# Editing a minibinder against a DnaD domain protein

The target was the DnaD domain protein from *Staphylococcus haemolyticus*.

Target sequence: KSKKNYTRKNNSSINSDSDISKIFQLITKEIEMIQSPLKLQELEDEINLIKDNKLEITKVAIKYCKENNKDINYLIKVLKNWNNQGVDTKEKALAKVTPKKKKSNETDDVFATMKEKLGAN

Starting binder: SIQKILNRKMIKRIDEIQDIMDTMIESIASYFKSVLNSEEPYDREIMERLLDIKDKLQDSSDYLSPVKIDLELN

Computed backbone of the complex, before any changes:
């Protein structure tokens, strides 16, 4: 009946439905439109396993797929792997797709200084 | 599985190759640091070529990173 008063004290992921909608909009924009209902459901299932930081973590995976010309199947594999590995922050997701070793600030400064000297004269 | 063991070995080999490229980049940076601290003249064309080599090494190292990710997924 229509008399469903709110049950008190229920905590659920706030804005999960909104985040999923934003994620699918991003996937369509950046990768491709998902035409398979099976792939759509599989992708939604993996995204829903991400309890926190769902939008931020998934954005990292989408950006990587776009930059490397990967499809929806690859995105699903990435999210499955990350869920199995406990990737639950943006920082952990970035560590998965970022080149392992970065030059030090000192090294970058040396290259920038030499490049400036060569370009100025 | 045997395939996963082989993939992990290949990832380790790619890590080693990237480390070598990073060391070469650091060697070029060390040389540039010596040149910048020195009052002696240097050949501008040689410095420009070394900058270009450094960029190519960085690009090559970065190019290998997606291969490691592919191996982790399989």
């Amino acid at each position: 009946k229509s008399k469903k008063n709110y049950t008190r004290k229920n905590n659920s992921s706030i804005n999960s439905d909104s985040d999923i909608s934003k994620i699918f909009q991003l996937i369509t924009k950046e990768i491709e439109m998902i035409q398979s209902p099976l792939k759509l459901q599989e992708l939604e299932d993996e995204i829903n396993l991400i309890k926190d930081n769902k939008l931020e973590i998934t954005k990292v995976a989408i950006k990587y797929c776009k930059e490397n010309n990967k499809d929806i199947n690859y995105l699903i594999k990435v999210l499955k792997n990350w869920n199995n590995q406990g990737v639950d922050t943006k920082e952990k997701a970035l560590a998965k797709v970022t080149p392992k070793k970065k030059k030090s600030n000192e090294t970058d400064d040396v290259f920038a200084t030499m490049k400036e000297k060569l370009g100025a004269n | 599985s045997i395939q996963k063991i082989l993939n992990r070995k290949m990832i380790k080999r790619i890590d080693e190759i990237q480390d070598i490229m990073d060391t070469m980049i650091e060697s070029i940076a060390s040389y540039f640091k010596s040149v910048l601290n020195s009052e002696e003249p240097y050949d501008r064309e040689i410095m420009e070529r070394l900058l270009d080599i450094k960029d190519k090494l960085q690009d090559s190292s970065d190019y290998l990173s997606p291969v490691k990710i592919d191996l982790e997924l399989n």

All structures and outcomes here came from computational prediction, and none was tested experimentally.

## Serine 30 to alanine and arginine 44 to proline

In the binder, Ser30 on the first helix had no steady target contact. Arg44, on the second, hydrogen-bonded to the backbone of target Leu118 and lay against Leu118 and Asn121. When both edits went in, predicted affinity held. Ala30 made no lasting contact and Pro44 only grazed Leu118, suggesting that the arginine's contacts were dispensable. Neither edit was kept.

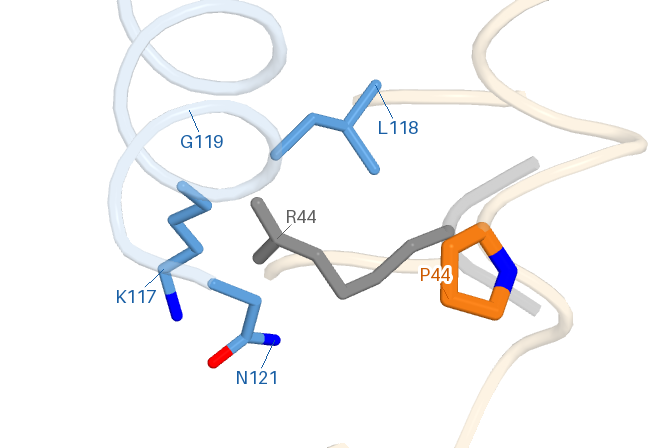
Arginine 44 (old side chain, gray) to proline (new, orange), with target Lys117, Leu118, Gly119 and Asn121 in blue. Only one of the repeated predictions is pictured each time, with dashes for its possible hydrogen bonds; the discussion ignores those that don't recur across predictions.

## Glutamate 26 to threonine

Glu26, on the binder's first helix, had no stable partner on the target. The design bearing threonine was predicted to perform like the parent sequence. Thr26 found no partner either, and the edit was dropped.

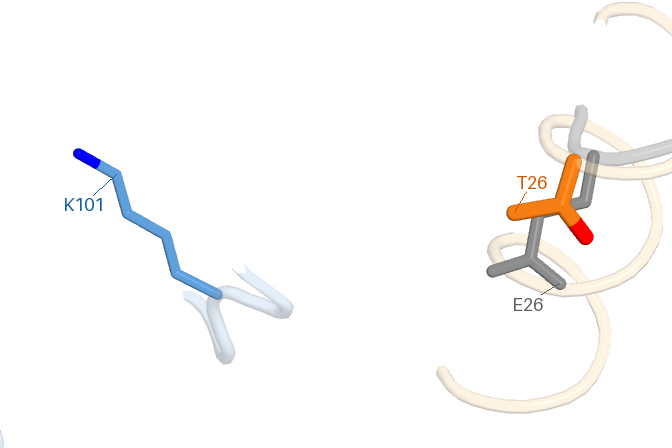
Glutamate 26 to threonine, with target Lys101.

## Aspartate 22 to phenylalanine

Asp22, on the first helix, rested against Lys101 in a target loop. With phenylalanine in place, the binder outperformed the parent sequence in the prediction. Phe22 reached target Lys100, Lys101 and Lys102, whose long hydrocarbon stems can accommodate a ring. That may have helped here, but other contacts also shifted, including a new salt bridge from binder Asp15 to target Lys100. The edit was carried forward.

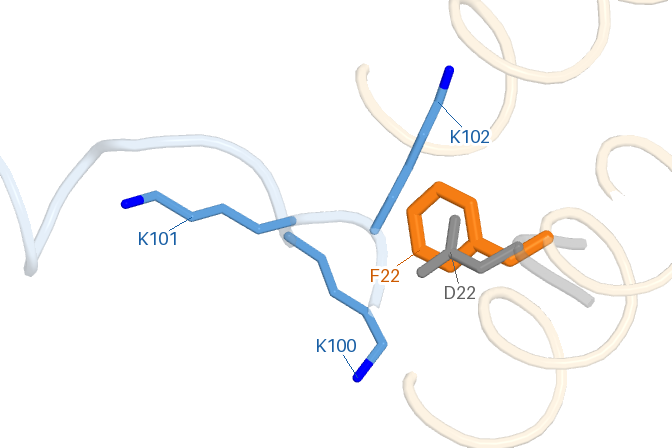
Aspartate 22 to phenylalanine, with target Lys100, Lys101 and Lys102.

## Isoleucine 69 to phenylalanine and glutamate 72 to aspartate

Near the end of the binder's second helix, Ile69 touched target Tyr64 and Val97, while Glu72 hydrogen-bonded to target Gln85 and formed a salt bridge with Lys96. When both edits were made, predicted affinity rose.

Phe69 kept the isoleucine's partners and added Tyr74, Val78, Trp82 and Lys96, plausibly filling an aromatic-rich pocket more fully. Asp72 retained the glutamate's interactions and added a backbone hydrogen bond with target Asn81. Neither edit could be credited alone, and both entered the parent sequence.

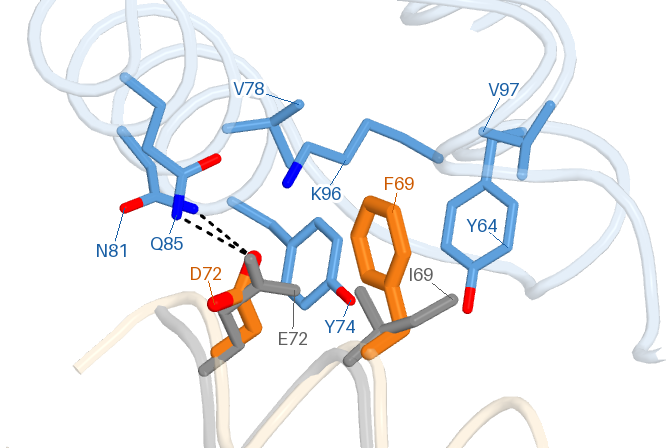
Isoleucine 69 to phenylalanine and glutamate 72 to aspartate, with target Tyr64, Tyr74, Val78, Asn81, Gln85, Lys96 and Val97.

## Arginine 44 to proline

Binder Arg44 still contacted target Leu118 and Asn121, with its hydrogen bond to the Leu118 backbone. The design bearing proline alone performed about like the parent sequence in the model. Pro44 again only brushed Leu118, further evidence that those contacts contributed little. Arginine stayed.

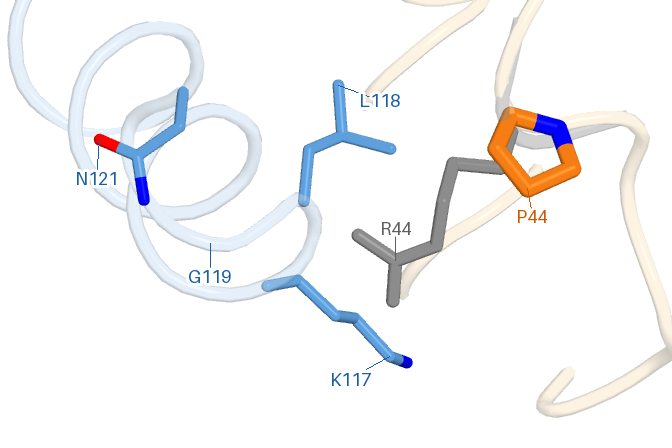
Arginine 44 to proline, with target Lys117, Leu118, Gly119 and Asn121.

## Tyrosine 42 to phenylalanine

Tyr42, in the loop between the binder's helices, leaned on target Lys117. With phenylalanine in place, the binder was predicted to match the parent sequence. Phe42 touched both Lys117 and Leu118, so neither the hydroxyl nor the extra contact seemed to matter much. The edit was set aside.

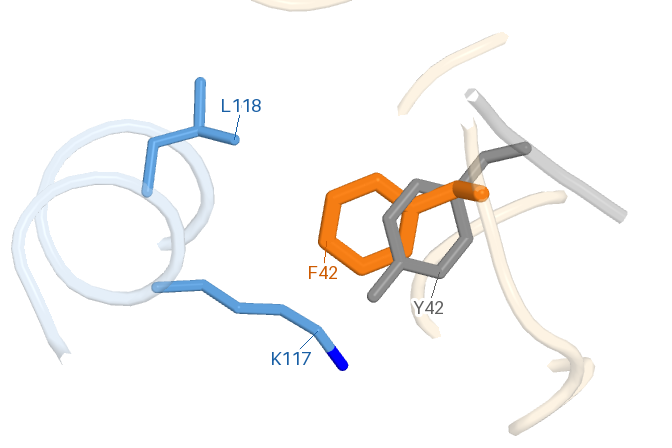
Tyrosine 42 to phenylalanine, with target Lys117 and Leu118.

## Glutamate 26 to glutamine

Binder Glu26 still lacked a steady target contact. When glutamine replaced it, computed affinity held. Gln26 was equally unengaged, which probably explained why removing the charge made little difference. Glutamate was retained.

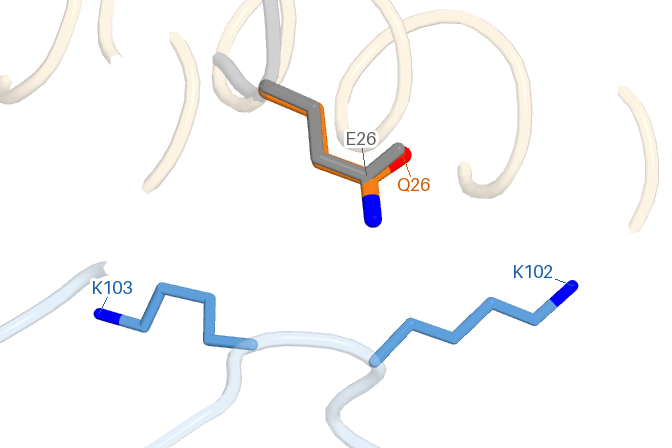
Glutamate 26 to glutamine, with target Lys102 and Lys103.

## Aspartate 72 to leucine

Binder Asp72 had a backbone hydrogen bond with target Asn81, a hydrogen bond to Gln85 and a salt bridge to Lys96. The design bearing leucine was predicted to underperform the parent sequence by a wide margin. Only the backbone bond survived. Leucine has no carboxylate to offer Gln85 or Lys96, and losing the interactions that both glutamate and aspartate had supplied was the likely cause. The edit was rejected.

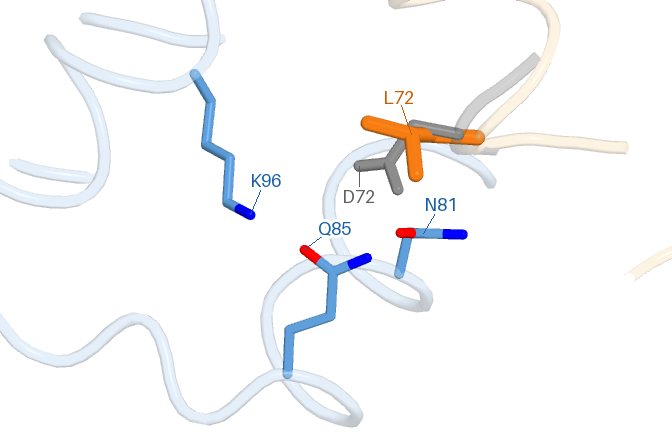
Aspartate 72 to leucine, with target Asn81, Gln85 and Lys96.

## Leucine 73 to isoleucine

Leu73, at the end of the binder's second helix, sat against target Tyr74, Lys77, Val78 and Asn81. With isoleucine in place, the modelled binder matched the parent sequence. Ile73 lost Val78 but kept the rest, suggesting that either hydrophobic shape could cover this patch. Leucine stayed.

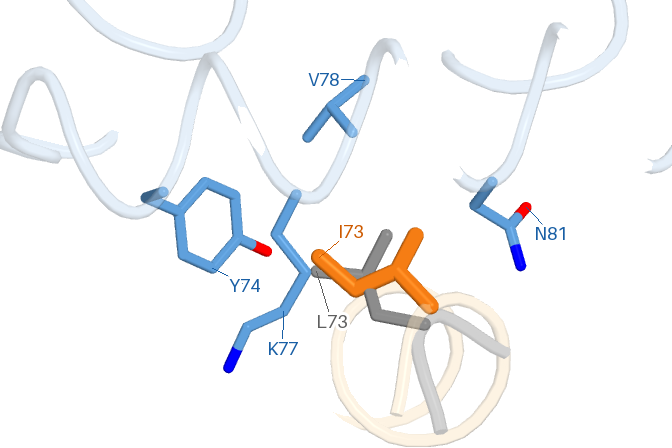
Leucine 73 to isoleucine, with target Tyr74, Lys77, Val78 and Asn81.

## Asparagine 74 to aspartate

Asn74, the binder's last residue, made only glancing contact with target Lys77. When aspartate went in, predicted affinity was essentially unchanged. Asp74 formed no lasting contact despite the nearby positive charge, perhaps because chain ends tend to be mobile. The edit was dropped.

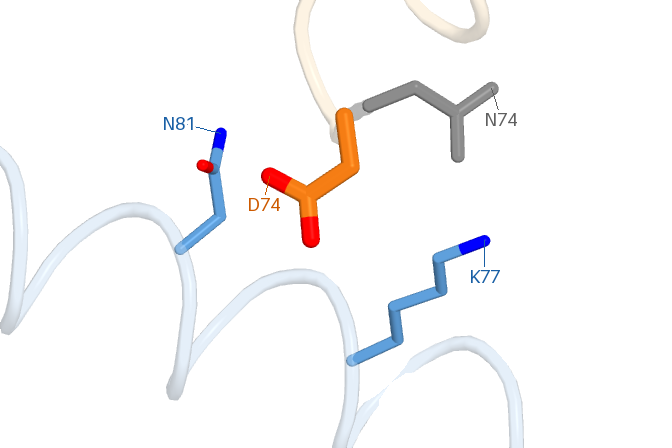
Asparagine 74 to aspartate, with target Lys77 and Asn81.

## Aspartate 62 to tryptophan

Asp62, on the binder's second helix, just skimmed target Pro99. The design bearing tryptophan was computed to perform like the parent sequence. Trp62 settled against Pro99, and binder Asp15 gained a backbone hydrogen bond with target Lys100. Aromatic rings often pair well with proline, but these contacts brought no evident benefit, and the edit was not kept.

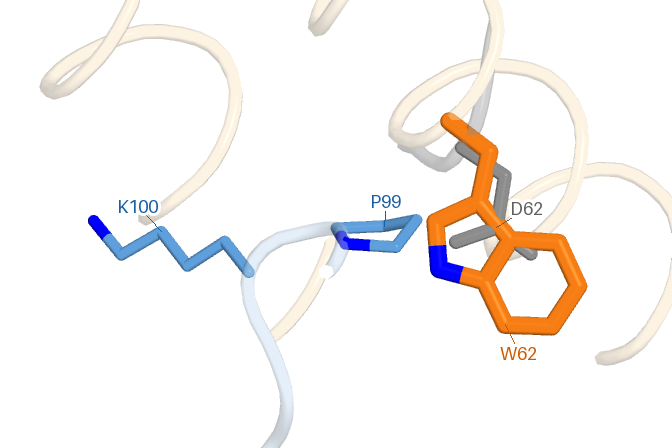
Aspartate 62 to tryptophan, with target Pro99 and Lys100.

## Glutamate 26 to arginine

This edit reversed the charge of binder Glu26, which had no regular target partner. With arginine in place, the binder matched the parent sequence in the prediction. Like threonine and glutamine, Arg26 made no steady contact, consistent with a position outside the interface. Glutamate remained.

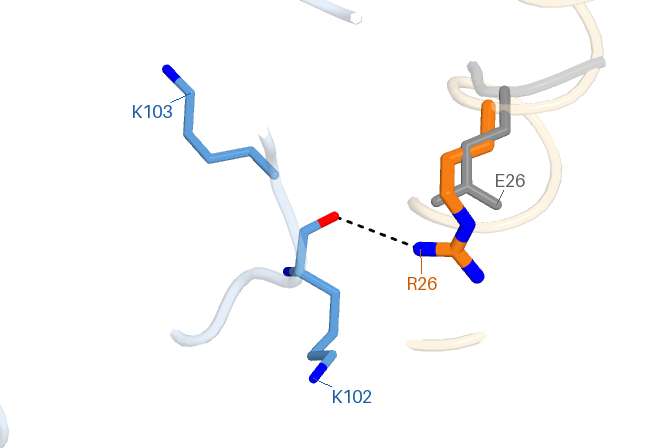
Glutamate 26 to arginine, with target Lys102 and Lys103.

## Lysine 54 to tryptophan

Lys54, on the binder's second helix, lay against target Phe111. When tryptophan was introduced, predicted affinity fell. Trp54 touched target Thr107 and Phe111, and binder Leu51 also gained contact with Phe111, but binder Ile25, Ile28 and Ala29 all lost it. The bulky ring probably disrupted the first helix's fit around that residue. The edit was rejected.

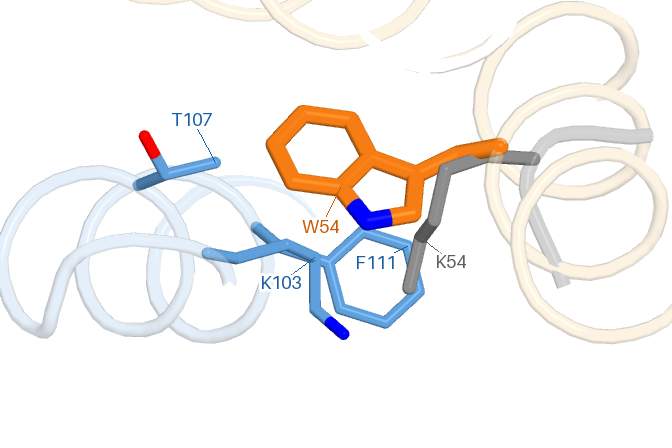
Lysine 54 to tryptophan, with target Lys103, Thr107 and Phe111.

## Phenylalanine 22 to aspartate

Binder Phe22 lay along target Lys100, Lys101 and Lys102, and this edit restored the starting residue. The design bearing aspartate was predicted to perform like the parent sequence. Asp22 touched only Lys101, so the ring's earlier advantage was not apparent once positions 69 and 72 had changed. The contacts did not explain why. Phenylalanine stayed.

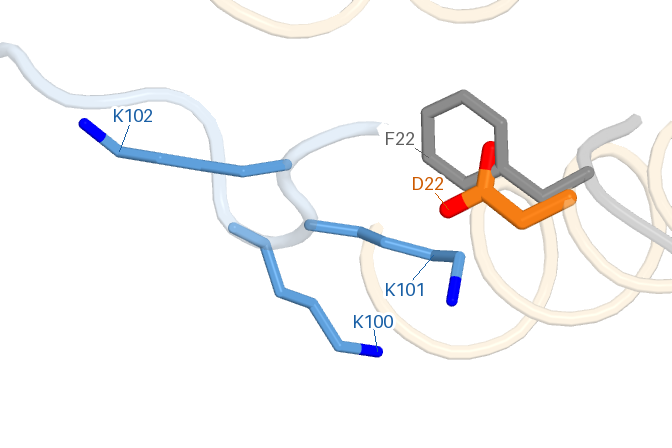
Phenylalanine 22 to aspartate, with target Lys100, Lys101 and Lys102.

## Alanine 29 to leucine

Ala29, on the binder's first helix, sat against target Phe111. With leucine in place, the modelled binder underperformed the parent sequence. Leu29 reached target Thr107, Val110 and Phe111, but binder Phe22 lost target Lys102 and binder Phe69 lost target Val97. The larger side chain may have nudged the binder out of position, trading distant contacts for local ones. Alanine was retained.

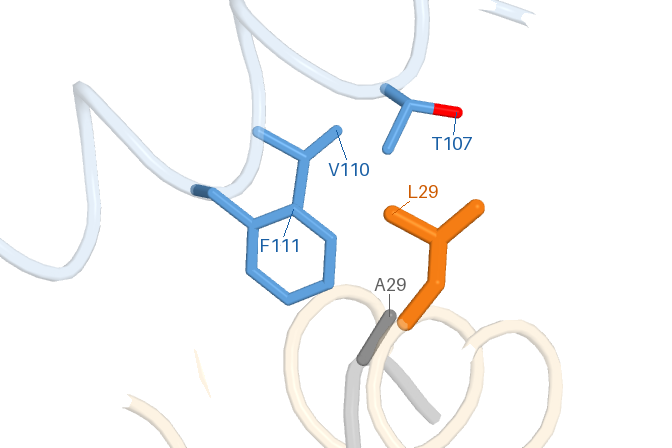
Alanine 29 to leucine, with target Thr107, Val110 and Phe111.

## Lysine 33 to arginine

Lys33, on the binder's first helix, only brushed target Val110. When arginine replaced it, expected affinity held. Arg33 made fuller contact with Val110, but valine offers a charged group no polar partner, which may have limited any benefit. The edit was set aside.

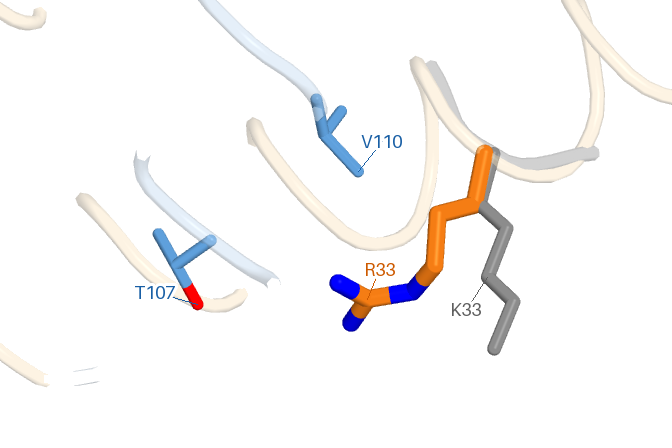
Lysine 33 to arginine, with target Thr107 and Val110.

## Phenylalanine 32 to methionine

Phe32, on the binder's first helix, pressed against target Phe111 and Met114. The design bearing methionine was predicted to outperform the parent sequence. Met32 kept both partners. Nearby, binder Lys33 and Leu36 gained contact with target Val110 and Lys117 respectively, while binder Val35 lost Met114 and Tyr42 lost Lys117. A flexible hydrophobic side chain may have let the helices settle together better, though the contacts alone did not establish this. The edit was kept.

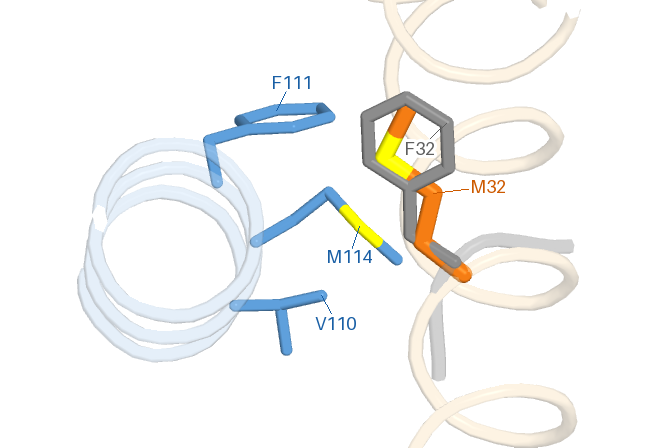
Phenylalanine 32 to methionine, with target Val110, Phe111 and Met114.

## The best design and what the target wants

The best design combined aspartate 22 to phenylalanine, phenylalanine 32 to methionine, isoleucine 69 to phenylalanine and glutamate 72 to aspartate. It was predicted to be far better than the starting binder, with a confidently modelled interface.

Final binder: SIQKILNRKMIKRIDEIQDIMFTMIESIASYMKSVLNSEEPYDREIMERLLDIKDKLQDSSDYLSPVKFDLDLN

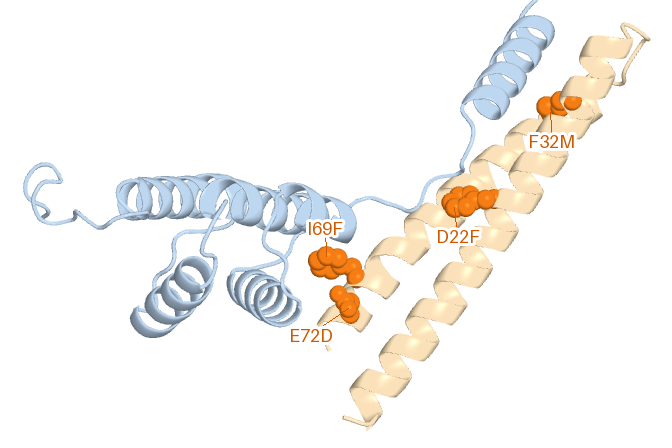
The final complex, with the target in pale blue, the binder in pale orange and side chains that differ from the start as orange spheres.

The predictions favored two main contact regions. Around target Phe111, Met114 and Leu118, they favored close hydrophobic packing, supplied by binder Ile25, Ile28, Ala29, Met32, Leu36, Met47 and Leu51. Methionine was preferred to phenylalanine at 32, and added bulk at 29 or 54 was best avoided, even when the new side chain touched more of the target.

At the binder's far end, they favored an acidic residue at 72 facing target Gln85 and Lys96, where leucine caused the largest predicted loss. Phe69 fitted among target Tyr64, Tyr74 and Trp82, although its benefit was seen only together with Asp72. Either leucine or isoleucine served at 73.

Between these regions, binder Asp15 and Asp19 formed salt bridges with target Lys100, and Phe22 lay along the same lysine-rich loop, though its predicted advantage depended on the rest of the sequence. The edits tried at binder positions 26, 30, 33, 42, 44, 62 and 74 made little predicted difference.